The target is the endoribonuclease YbeY from Acidiferrobacter, or possibly one domain of it. The site combines strands, a helical stretch and loops, with aromatic side chains among charged ones.

Target sequence: MHIDLAVACDDCAVPSRPALVRWCKAALTEAEGSVRVGLRVVAEPEAAELNGRFRGRPGPTNVLSFPYDDVSLGKTRFLGDIVICAPLVKAEAARAGCPENAHWAHLVIHGILHLQGFDHETDQDARVMEARETRILTGLGFTDPYR

The binder is an antibody Fv, starting from: VH: DVQLQESGPSLVKPSQTLSLTCSVTGDSVTKGYWSWIRKFPGNRLEYMGFVHNKGNIFYNPSLKSRISITRDTSKNQYYLDLNSVTTEDTATYYCANRGLAYWGQGTLVTVSA VL: DIVLTQSPATLSVTPGNSVSLSCRASQSVQFRLHWYQQKSHESPRLLIKYASYLESGIPSRFSGSGSGTDFTLSINSVETEDFGMYFCQQDDLGLYTFGGGTKLEIK

Here is the predicted structure of the unmutated complex.
């Protein structure tokens, strides 16, 4: 598992690369040796610009996913890019009264599941994805994020 | 042995909608992401967007008000609709997978009065 | 938007000689640069992913190098089937852009 990490956010607390790698690996549906993902950590202005440009929605969002669909090539499985807004992660964790690293882990896992084709457009799809997120997070020693 | 094939009109009048079909064999359109690309006269390539399912669609921002990419899983096909075309939309249109490893043969669409 | 500038626009070569084609990005794309060949009346053919990874079925006389903003496609001992257009492509955040191409032609 390899993460192309780009931190474009001043004074942001970002989890360690080993922690990010561990969380990404836990979210893979198939354990393959050559997997690569892009992770960009941004502040609110860039998150808002990307959310507006690529999703048509105003304001920043906590995570955006951009899939590559490169899994059939056989050499390296290129999942895509995830963009995480670090200030929002911090603010959301504070409001929820949960550890910041637990919220980071949740959003990273959420993004990796989206890159693999999971969604939550319907109530049933949301329940399936949330159950999988919960299983992965509790297996890593975090509490259930939906309790 | 994935194969893609474009089909549709070769001539479209300005202000009309350009509609193309991509037929996929050797893989299911329900798996992965499926793209449209066009090549203008003068060899400029433009990525237009992709489709996967209803919530996982991407359109090039320069086209997003005019473009629609949809699929029909029962026919194993996906489609391009480009609204309000002008002569500047004259190009060879290709369907391809998201990773751009498998391409159709391409179809020339001319927009002319 | 990331602009890819390919040079030269046209490269004339005698079969058996080696050539290098350049692609320059307007900002760093790290290793996220890919190369395609397109012959007359054919669709593009993927040659190289991520700057240097040769696609399955592509002859070993093709190789790629570079990172950041400067990338090179090399063809050792050009063969007659190698003449055609060559494009570079980057995949920043799902919006792919392509270079203007280099035409490789017989001298």
């Amino acid at each position: 598992m390899h993460i192309d990490l780009a931190v474009a956010c001043d004074d942001c607390a970002v989890p360690s690369r080993p922690a990010l790698v561990r969380w990404c690996k836990a979210a893979l549906t198939e354990a393959e040796g050559s997997v690569r993902v892009g992770l960009r950590v941004v502040a609110e202005p860039e998150a808002a610009e990307l959310n507006g440009r690529f999703r048509g929605r105003p304001g920043p969002t906590n995570v955006l996913s951009f899939p590559y669909d490169d899994v059939s090539l056989g050499k390296t499985r290129f999942l895509g890019d995830i963009v995480i807004c670090a200030p929002l992660v911090k603010a959301e964790a504070a409001r929820a009264g949960c550890p910041e690293n637990a919220h980071w882990a949740h959003l990273v896992i959420h993004g990796i599941l989206h890159l693999q084709g999971f969604d939550h457009e319907t109530d049933q799809d949301a329940r399936v994805m949330e159950a999988r997120e919960t299983r992965i997070l509790t297996g890593l020693g975090f509490t259930d994020p939906y309790r | 042995d994935v194969q893609l094939q474009e089909s549709g009109p070769s001539l479209v009048k300005p202000s009309q909608t350009l509609s193309l079909t991509c037929s996929v064999t050797g893989d299911s359109v329900t798996k992965g992401y499926w793209s449209w690309i066009r090549k203008f006269p003068g060899n400029r390539l433009e990525y237009m967007g992709f489709v996967h399912n209803k919530g996982n669609i991407f359109y090039n921002p320069s086209l997003k008000s005019r473009i629609s990419i949809t699929r029909d899983t029962s026919k194993n096909q996906y489609y391009l609709d480009l609204n309000s075309v002008t002569t500047e939309d004259t190009a060879t249109y290709y369907c391809a997978n998201r990773g751009l490893a498998y391409w159709g043969q391409g179809t020339l669409v001319t927009v002319s009065a | 938007d990331i602009v890819l500038t390919q040079s030269p626009a046209t490269l004339s070569v005698t079969p058996g000689n080696s050539v290098s084609l350049s692609c320059r990005a307007s900002q760093s794309v790290q290793f996220r640069l890919h190369w395609y060949q397109q012959k007359s009346h054919e669709s593009p053919r993927l040659l190289i992913k991520y700057a240097s990874y040769l696609e399955s079925g592509i002859p070993s006389r093709f190789s790629g190098s570079g990172s950041g903003t400067d990338f090179t496609l090399s063809i050792n001992s050009v063969e007659t089937e190698d003449f055609g257009m060559y494009f570079c492509q980057q995949d920043d955040l799902g919006l792919y852009t392509f270079g203007g191409g280099t035409k490789l032609e017989i001298k």

Numbering runs sequentially along each chain. Binder residues are marked HC (heavy chain) or LC (light chain), and unmarked residues are the target's. Every structure and binding effect here is computed, not measured.

Does the LC D92Y variant show higher predicted affinity than the starting design? Yes, it is enhanced. In CDR-L3, LC Asp92 forms a salt bridge with Arg40, whereas the tyrosine lies against Asp81. Removing a negative charge near Asp81 may outweigh losing the bridge. LC Phe31 and LC Tyr53 also gain contact with Phe78. This becomes the working design.

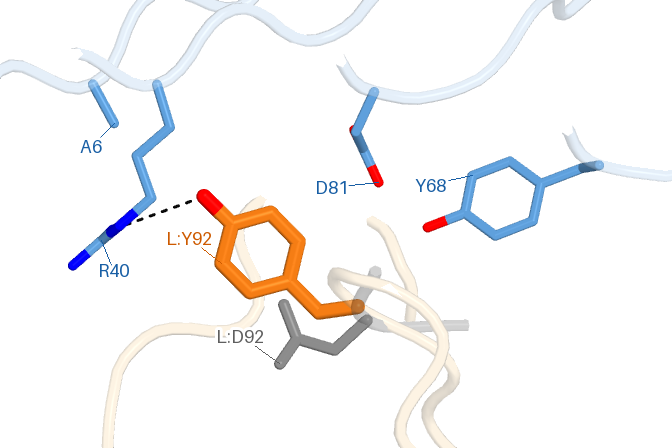
LC D92Y beside Arg40 and Asp81, with the old side chain gray, the new one orange and target residues blue. Each close-up shows one of several predicted models, with close polar atoms joined by dashes; the text goes by what most predictions agree on, which may be fewer bonds.

Assume HC R98K, LC Y53F and LC L93P are introduced. Is binding predicted to drop? Yes, sharply, and no reliable pose emerges. Beforehand, HC Arg98 hydrogen-bonds to the Pro67 backbone, LC Tyr53 rests on Leu73 and Phe78, and LC Leu93 meets Leu50 and Asp81. Proline might distort CDR-L3, but the cause cannot be isolated.

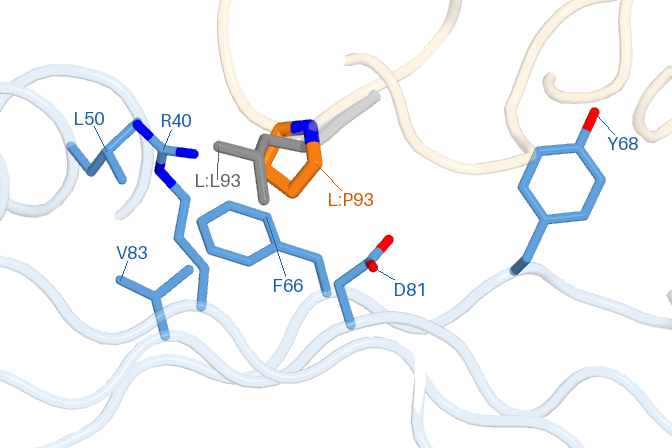
LC L93P with Leu50, Phe66 and Asp81.

What is the expected binding outcome of HC G55E with LC D91F? Probably improved binding. LC Asp91 only grazes Tyr68, while phenylalanine packs against it, plausibly a better match for an aromatic ring. HC position 55 makes no lasting contact either way, though its contribution cannot be excluded. Both replacements enter the working design.

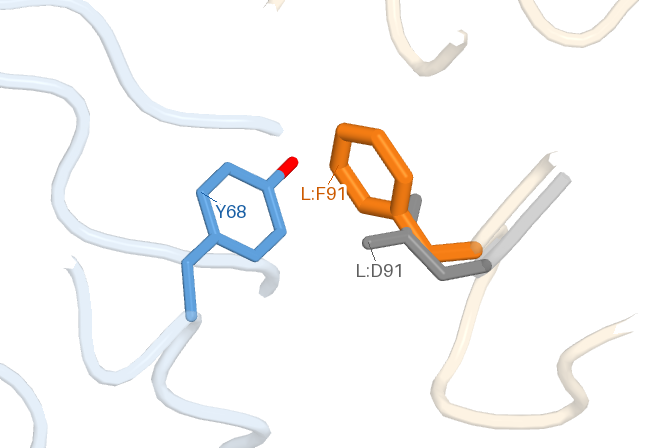
LC D91F beside Tyr68.

Is a variant with LC K49D, LC Y50P and LC L93T expected to keep, gain or lose binding? It is likely to lose a great deal. Aspartate at LC 49 reaches Ser72 but gives up lysine's salt bridge to Asp70. Proline loses LC Tyr50's hold on Tyr68, Asp70 and Phe78. Threonine keeps Asp81 but lacks LC Leu93's contact with Leu50 and Phe66. The pose shifts, and any of these losses could contribute.

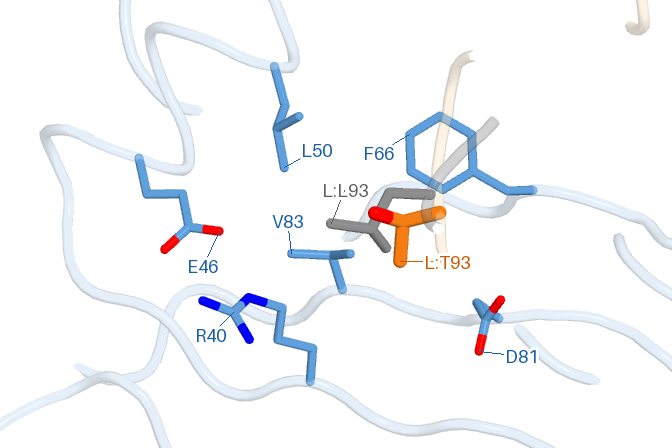
LC L93T with Leu50, Phe66 and Asp81.

Does HC R98G enhance predicted affinity over the working design? No, it is comparable. This CDR-H3 arginine now only brushes Phe66, Pro67 and Asp69, and glycine makes a backbone hydrogen bond to Asp69. The long side chain appears dispensable, but the replacement is not adopted.

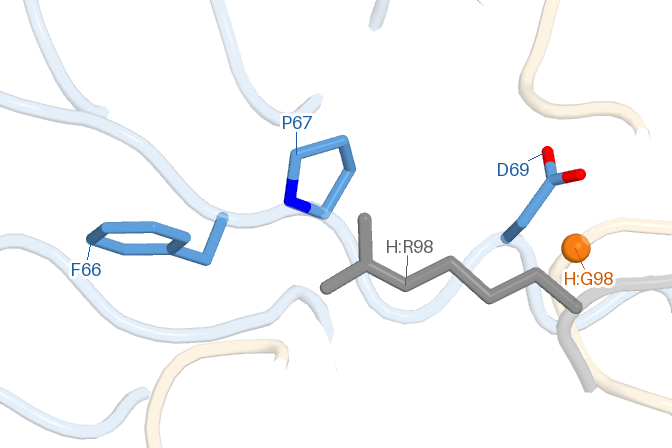
HC R98G near Phe66, Pro67 and Asp69.

Suppose HC N56D and LC E55V are made. Is binding predicted to fall? No, it stays level. HC Asn56 skims Phe54 and Arg55, LC Glu55 skims Ser72, and neither new residue makes steady contact. There seems little to lose in such marginal contacts, and the working design stands.

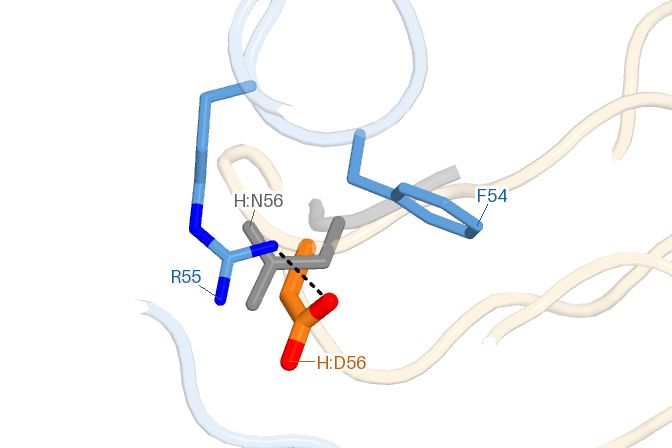
HC N56D near Phe54 and Arg55.

What binding outcome is expected from HC R98K, LC R32Y and LC L95Q? Probably much weaker binding, with no trustworthy pose. HC Arg98 and LC Leu95 touch the target only lightly, but LC Arg32, in CDR-L1, hydrogen-bonds to Tyr68 and forms a salt bridge with Asp81. Tyrosine cannot supply that charge, making it a plausible but unproven culprit.

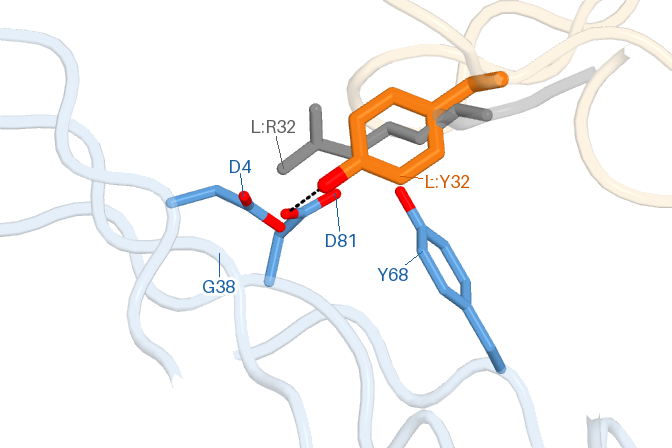
LC R32Y with Tyr68 and Asp81.

Should HC N56D, HC G99I and LC F91D together keep, gain or lose binding? They are predicted to keep it. Both HC positions go from faint contact to nothing steady. LC 91 trades ring packing on Tyr68 for a backbone hydrogen bond to it, while LC Arg32 loses its bond to Tyr68 and gains contact with Phe78. Phenylalanine thus seems nonessential in this combination, though it stays in the working design.

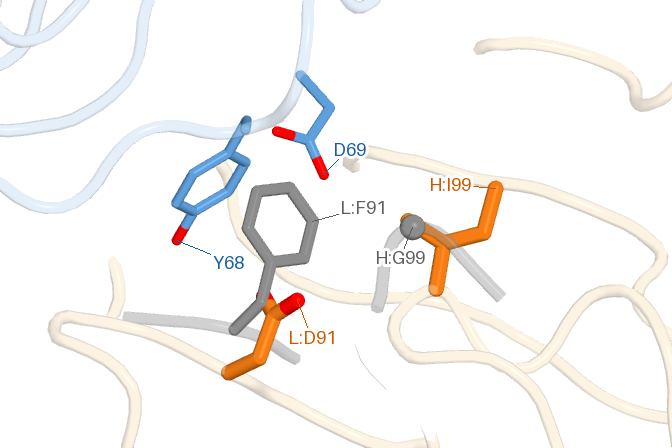
LC F91D and HC G99I beside Tyr68 and Asp69.

Does the variant with HC R98F and LC L95W show enhanced predicted affinity? No, it is similar. Glancing contacts become closer packing, with phenylalanine on Asp69 and tryptophan on Arg53. Adding rings against these charged residues apparently offers no net benefit, and neither is kept.

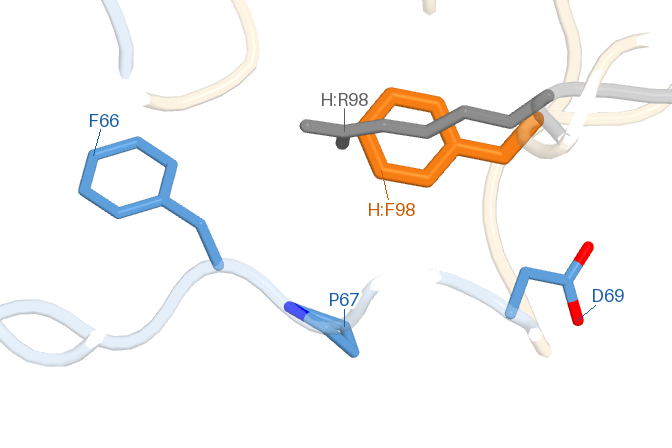
HC R98F near Pro67 and Asp69.

Assume HC A101P and LC F31Y are introduced. Is binding predicted to drop? No, it holds steady. Proline loses HC Ala101's slight touch on Val71. Tyrosine retains LC Phe31's packing on Asp4, Arg36 and Phe78, and adds a hydrogen bond to Asp4, but no longer packs against Tyr68. These changes may cancel, and the working design is unchanged.

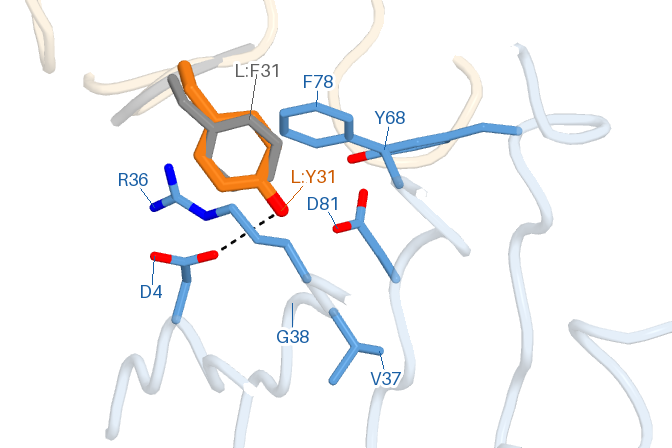
LC F31Y with Asp4, Arg36, Tyr68 and Phe78.

What is the expected binding outcome of HC G32E with LC L95K? Probably unchanged binding. Where HC Gly32 grazes Asp69, glutamate brings a like charge. Where LC Leu95 grazes Arg53, lysine does the same, but also pairs with Glu49 and lies against Phe54. Attraction and repulsion may balance, and neither replacement is retained.

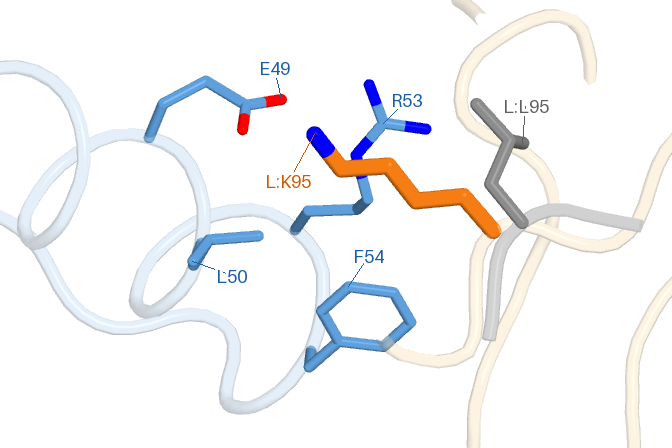
LC L95K among Glu49, Arg53 and Phe54.

Is HC F58Y expected to keep, gain or lose binding? It is likely to keep it. In CDR-H2, phenylalanine contacts Arg53 and Phe54, while tyrosine keeps Phe54 and LC Leu95 settles against both. The hydroxyl seems tolerated without adding anything, so the working design stays.

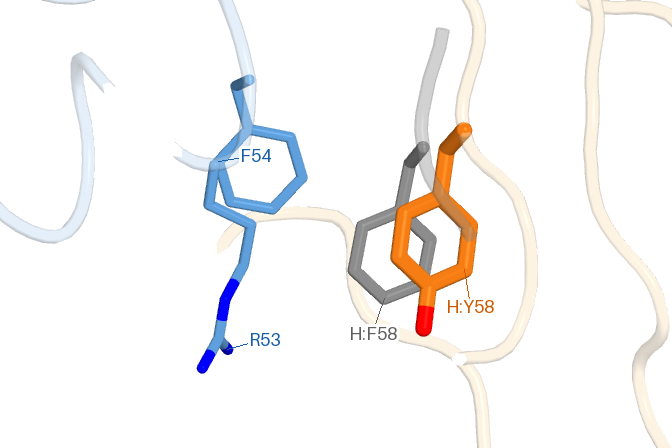
HC F58Y beside Arg53 and Phe54.

Do HC N56M, LC Q30D and LC L95M enhance predicted affinity over the working design? Yes, they do. All replace residues at the fringe of contact. HC Met56 reaches Phe66, and LC Met95 lies against Arg53 and Phe54. Flexible, nonpolar side chains may suit these aromatic surfaces, although LC Asp30 puts a like charge near Asp4. The credit cannot be divided, and all are carried forward.

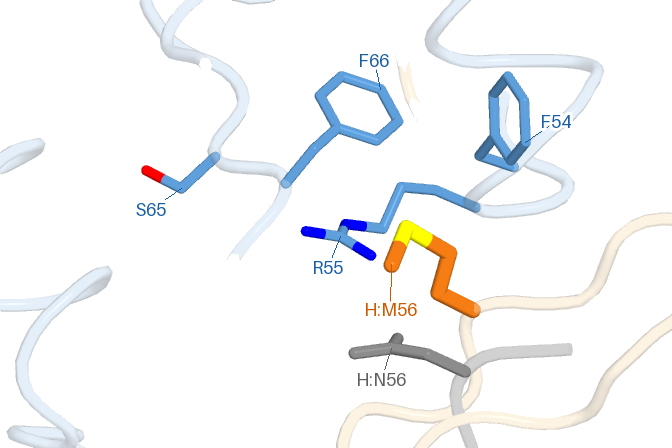
HC N56M near Phe54 and Phe66.

Suppose HC F50H, LC F91W and LC Y92R are made. Is binding predicted to fall? Yes, it falls. Histidine loses HC Phe50's contact with Phe54. Tryptophan spreads beyond Tyr68 to neighbors including Phe66, Phe78 and Asp81, while LC Arg32 loses its bond to Tyr68. Arginine replaces LC Tyr92's hydrogen bond to Arg40 with a like charge. Repulsion and lost contacts may outweigh the broader packing.

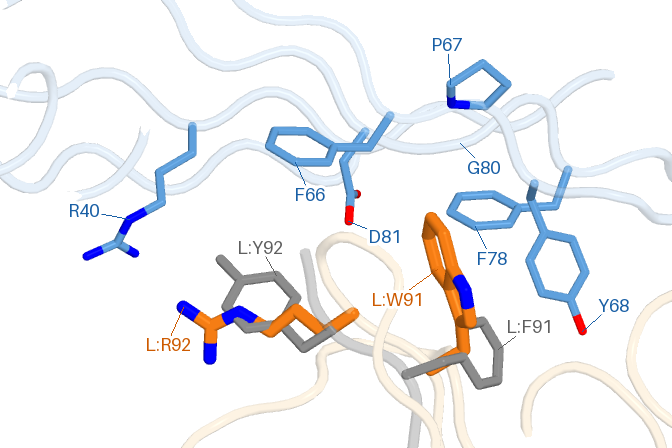
LC F91W and LC Y92R with Arg40, Tyr68 and Asp81.

What binding outcome is expected from HC R98E, LC L93F and LC G94Y? Probably diminished binding. Glutamate drops HC Arg98's current contact with Val71. Phenylalanine leaves LC Leu93's partner Phe66, keeps Asp81 and extends toward Arg40 and Val83. Tyrosine turns LC Gly94's light touch on Phe54 and Phe66 into packing and bonds to the Pro67 backbone. These gains do not explain the decline, but LC Tyr50 loses its hold on Asp70, perhaps because the added bulk disturbs the fit.

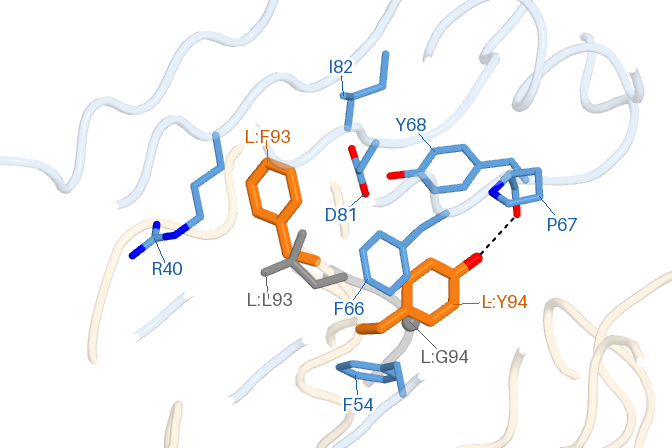
LC L93F and LC G94Y with Arg40, Phe54, Phe66 and Asp81.

Should HC R98K, LC F31V and LC R32N keep, gain or lose binding? They are predicted to lose some. Lysine exchanges the Val71 contact for a backbone hydrogen bond to Asp69. Valine keeps Arg36 but loses LC Phe31's contacts with Asp4, Tyr68 and Phe78. Asparagine hydrogen-bonds to Tyr68 and Asp81 but cannot make LC Arg32's salt bridge. CDR-L1 may need its ring, its charge or both.

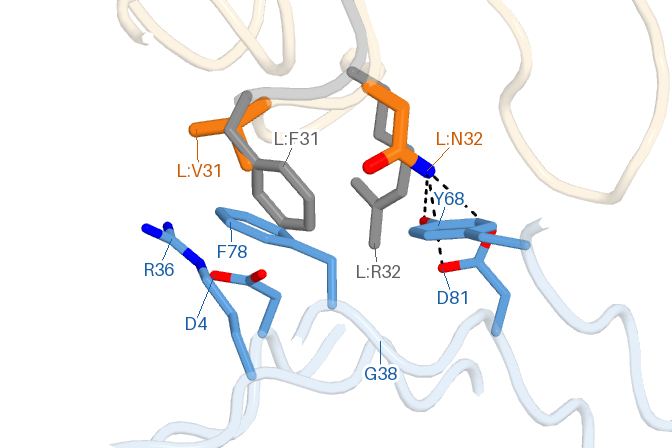
LC F31V and LC R32N with Arg36, Tyr68, Phe78 and Asp81.

Does the variant with HC H52Y, HC I57R and HC F58Y show enhanced predicted affinity? Yes, it improves on the working design. HC Tyr52 packs against Pro67, which histidine scarcely reaches. HC Arg57 preserves isoleucine's backbone hydrogen bond with Phe54, and HC Tyr58 adds Arg53 to its Phe54 contact. Since HC F58Y alone is neutral in an earlier background, the gain may come from the other replacements or the combination. All are kept.

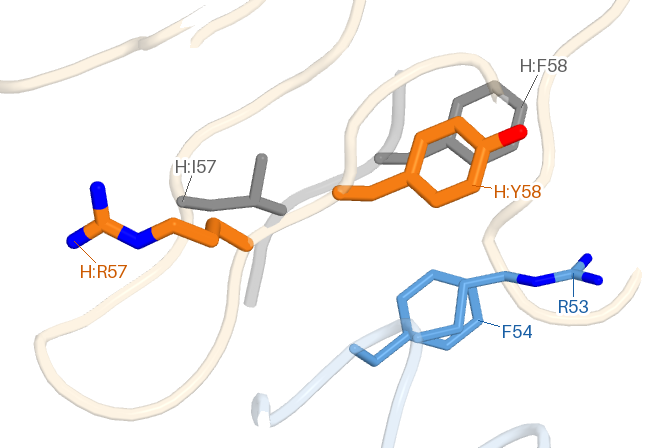
HC F58Y and HC I57R beside Arg53 and Phe54.

This last variant is the best overall, with a confidently modelled interface and predicted binding far better than at the start. Its sequence is: VH: DVQLQESGPSLVKPSQTLSLTCSVTGDSVTKGYWSWIRKFPGNRLEYMGFVYNKEMRYYNPSLKSRISITRDTSKNQYYLDLNSVTTEDTATYYCANRGLAYWGQGTLVTVSA VL: DIVLTQSPATLSVTPGNSVSLSCRASQSVDFRLHWYQQKSHESPRLLIKYASYLESGIPSRFSGSGSGTDFTLSINSVETEDFGMYFCQQFYLGMYTFGGGTKLEIK

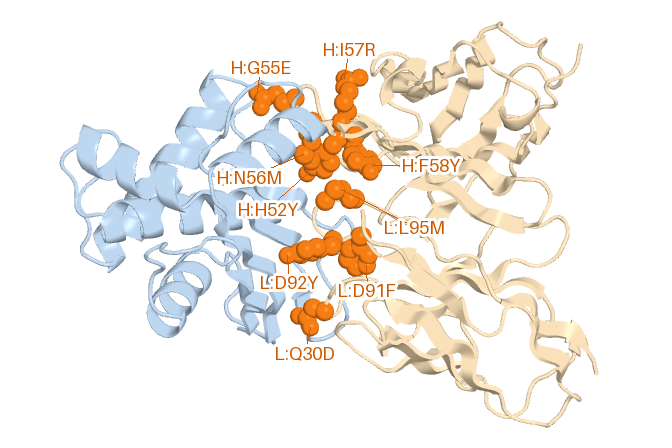
The final complex, with the target pale blue, the binder pale orange and side chains that differ from the start as orange spheres.

The predictions favor a binder that covers the target's nonpolar patches while matching its acidic residues. Rings at LC 31, 50, 53 and 91 surround Tyr68, Leu73 and Phe78. Positive side chains at LC 32 and LC 49 pair with Asp81 and Asp70. Tyrosine at LC 92 has the clearest individual support, with leucine favored beside it at LC 93. Phe54, Phe66 and Pro67 are covered by aromatics at HC 33, 50, 52 and 58 and methionines at HC 56 and LC 95, while HC 98 tolerates residues as different as glycine and phenylalanine.

The combined trials, which cannot assign individual blame, argue against replacing LC Arg32 or LC Leu93, stripping away LC Lys49 and LC Tyr50, placing a positive charge beside Arg40, or crowding CDR-L3 with larger rings.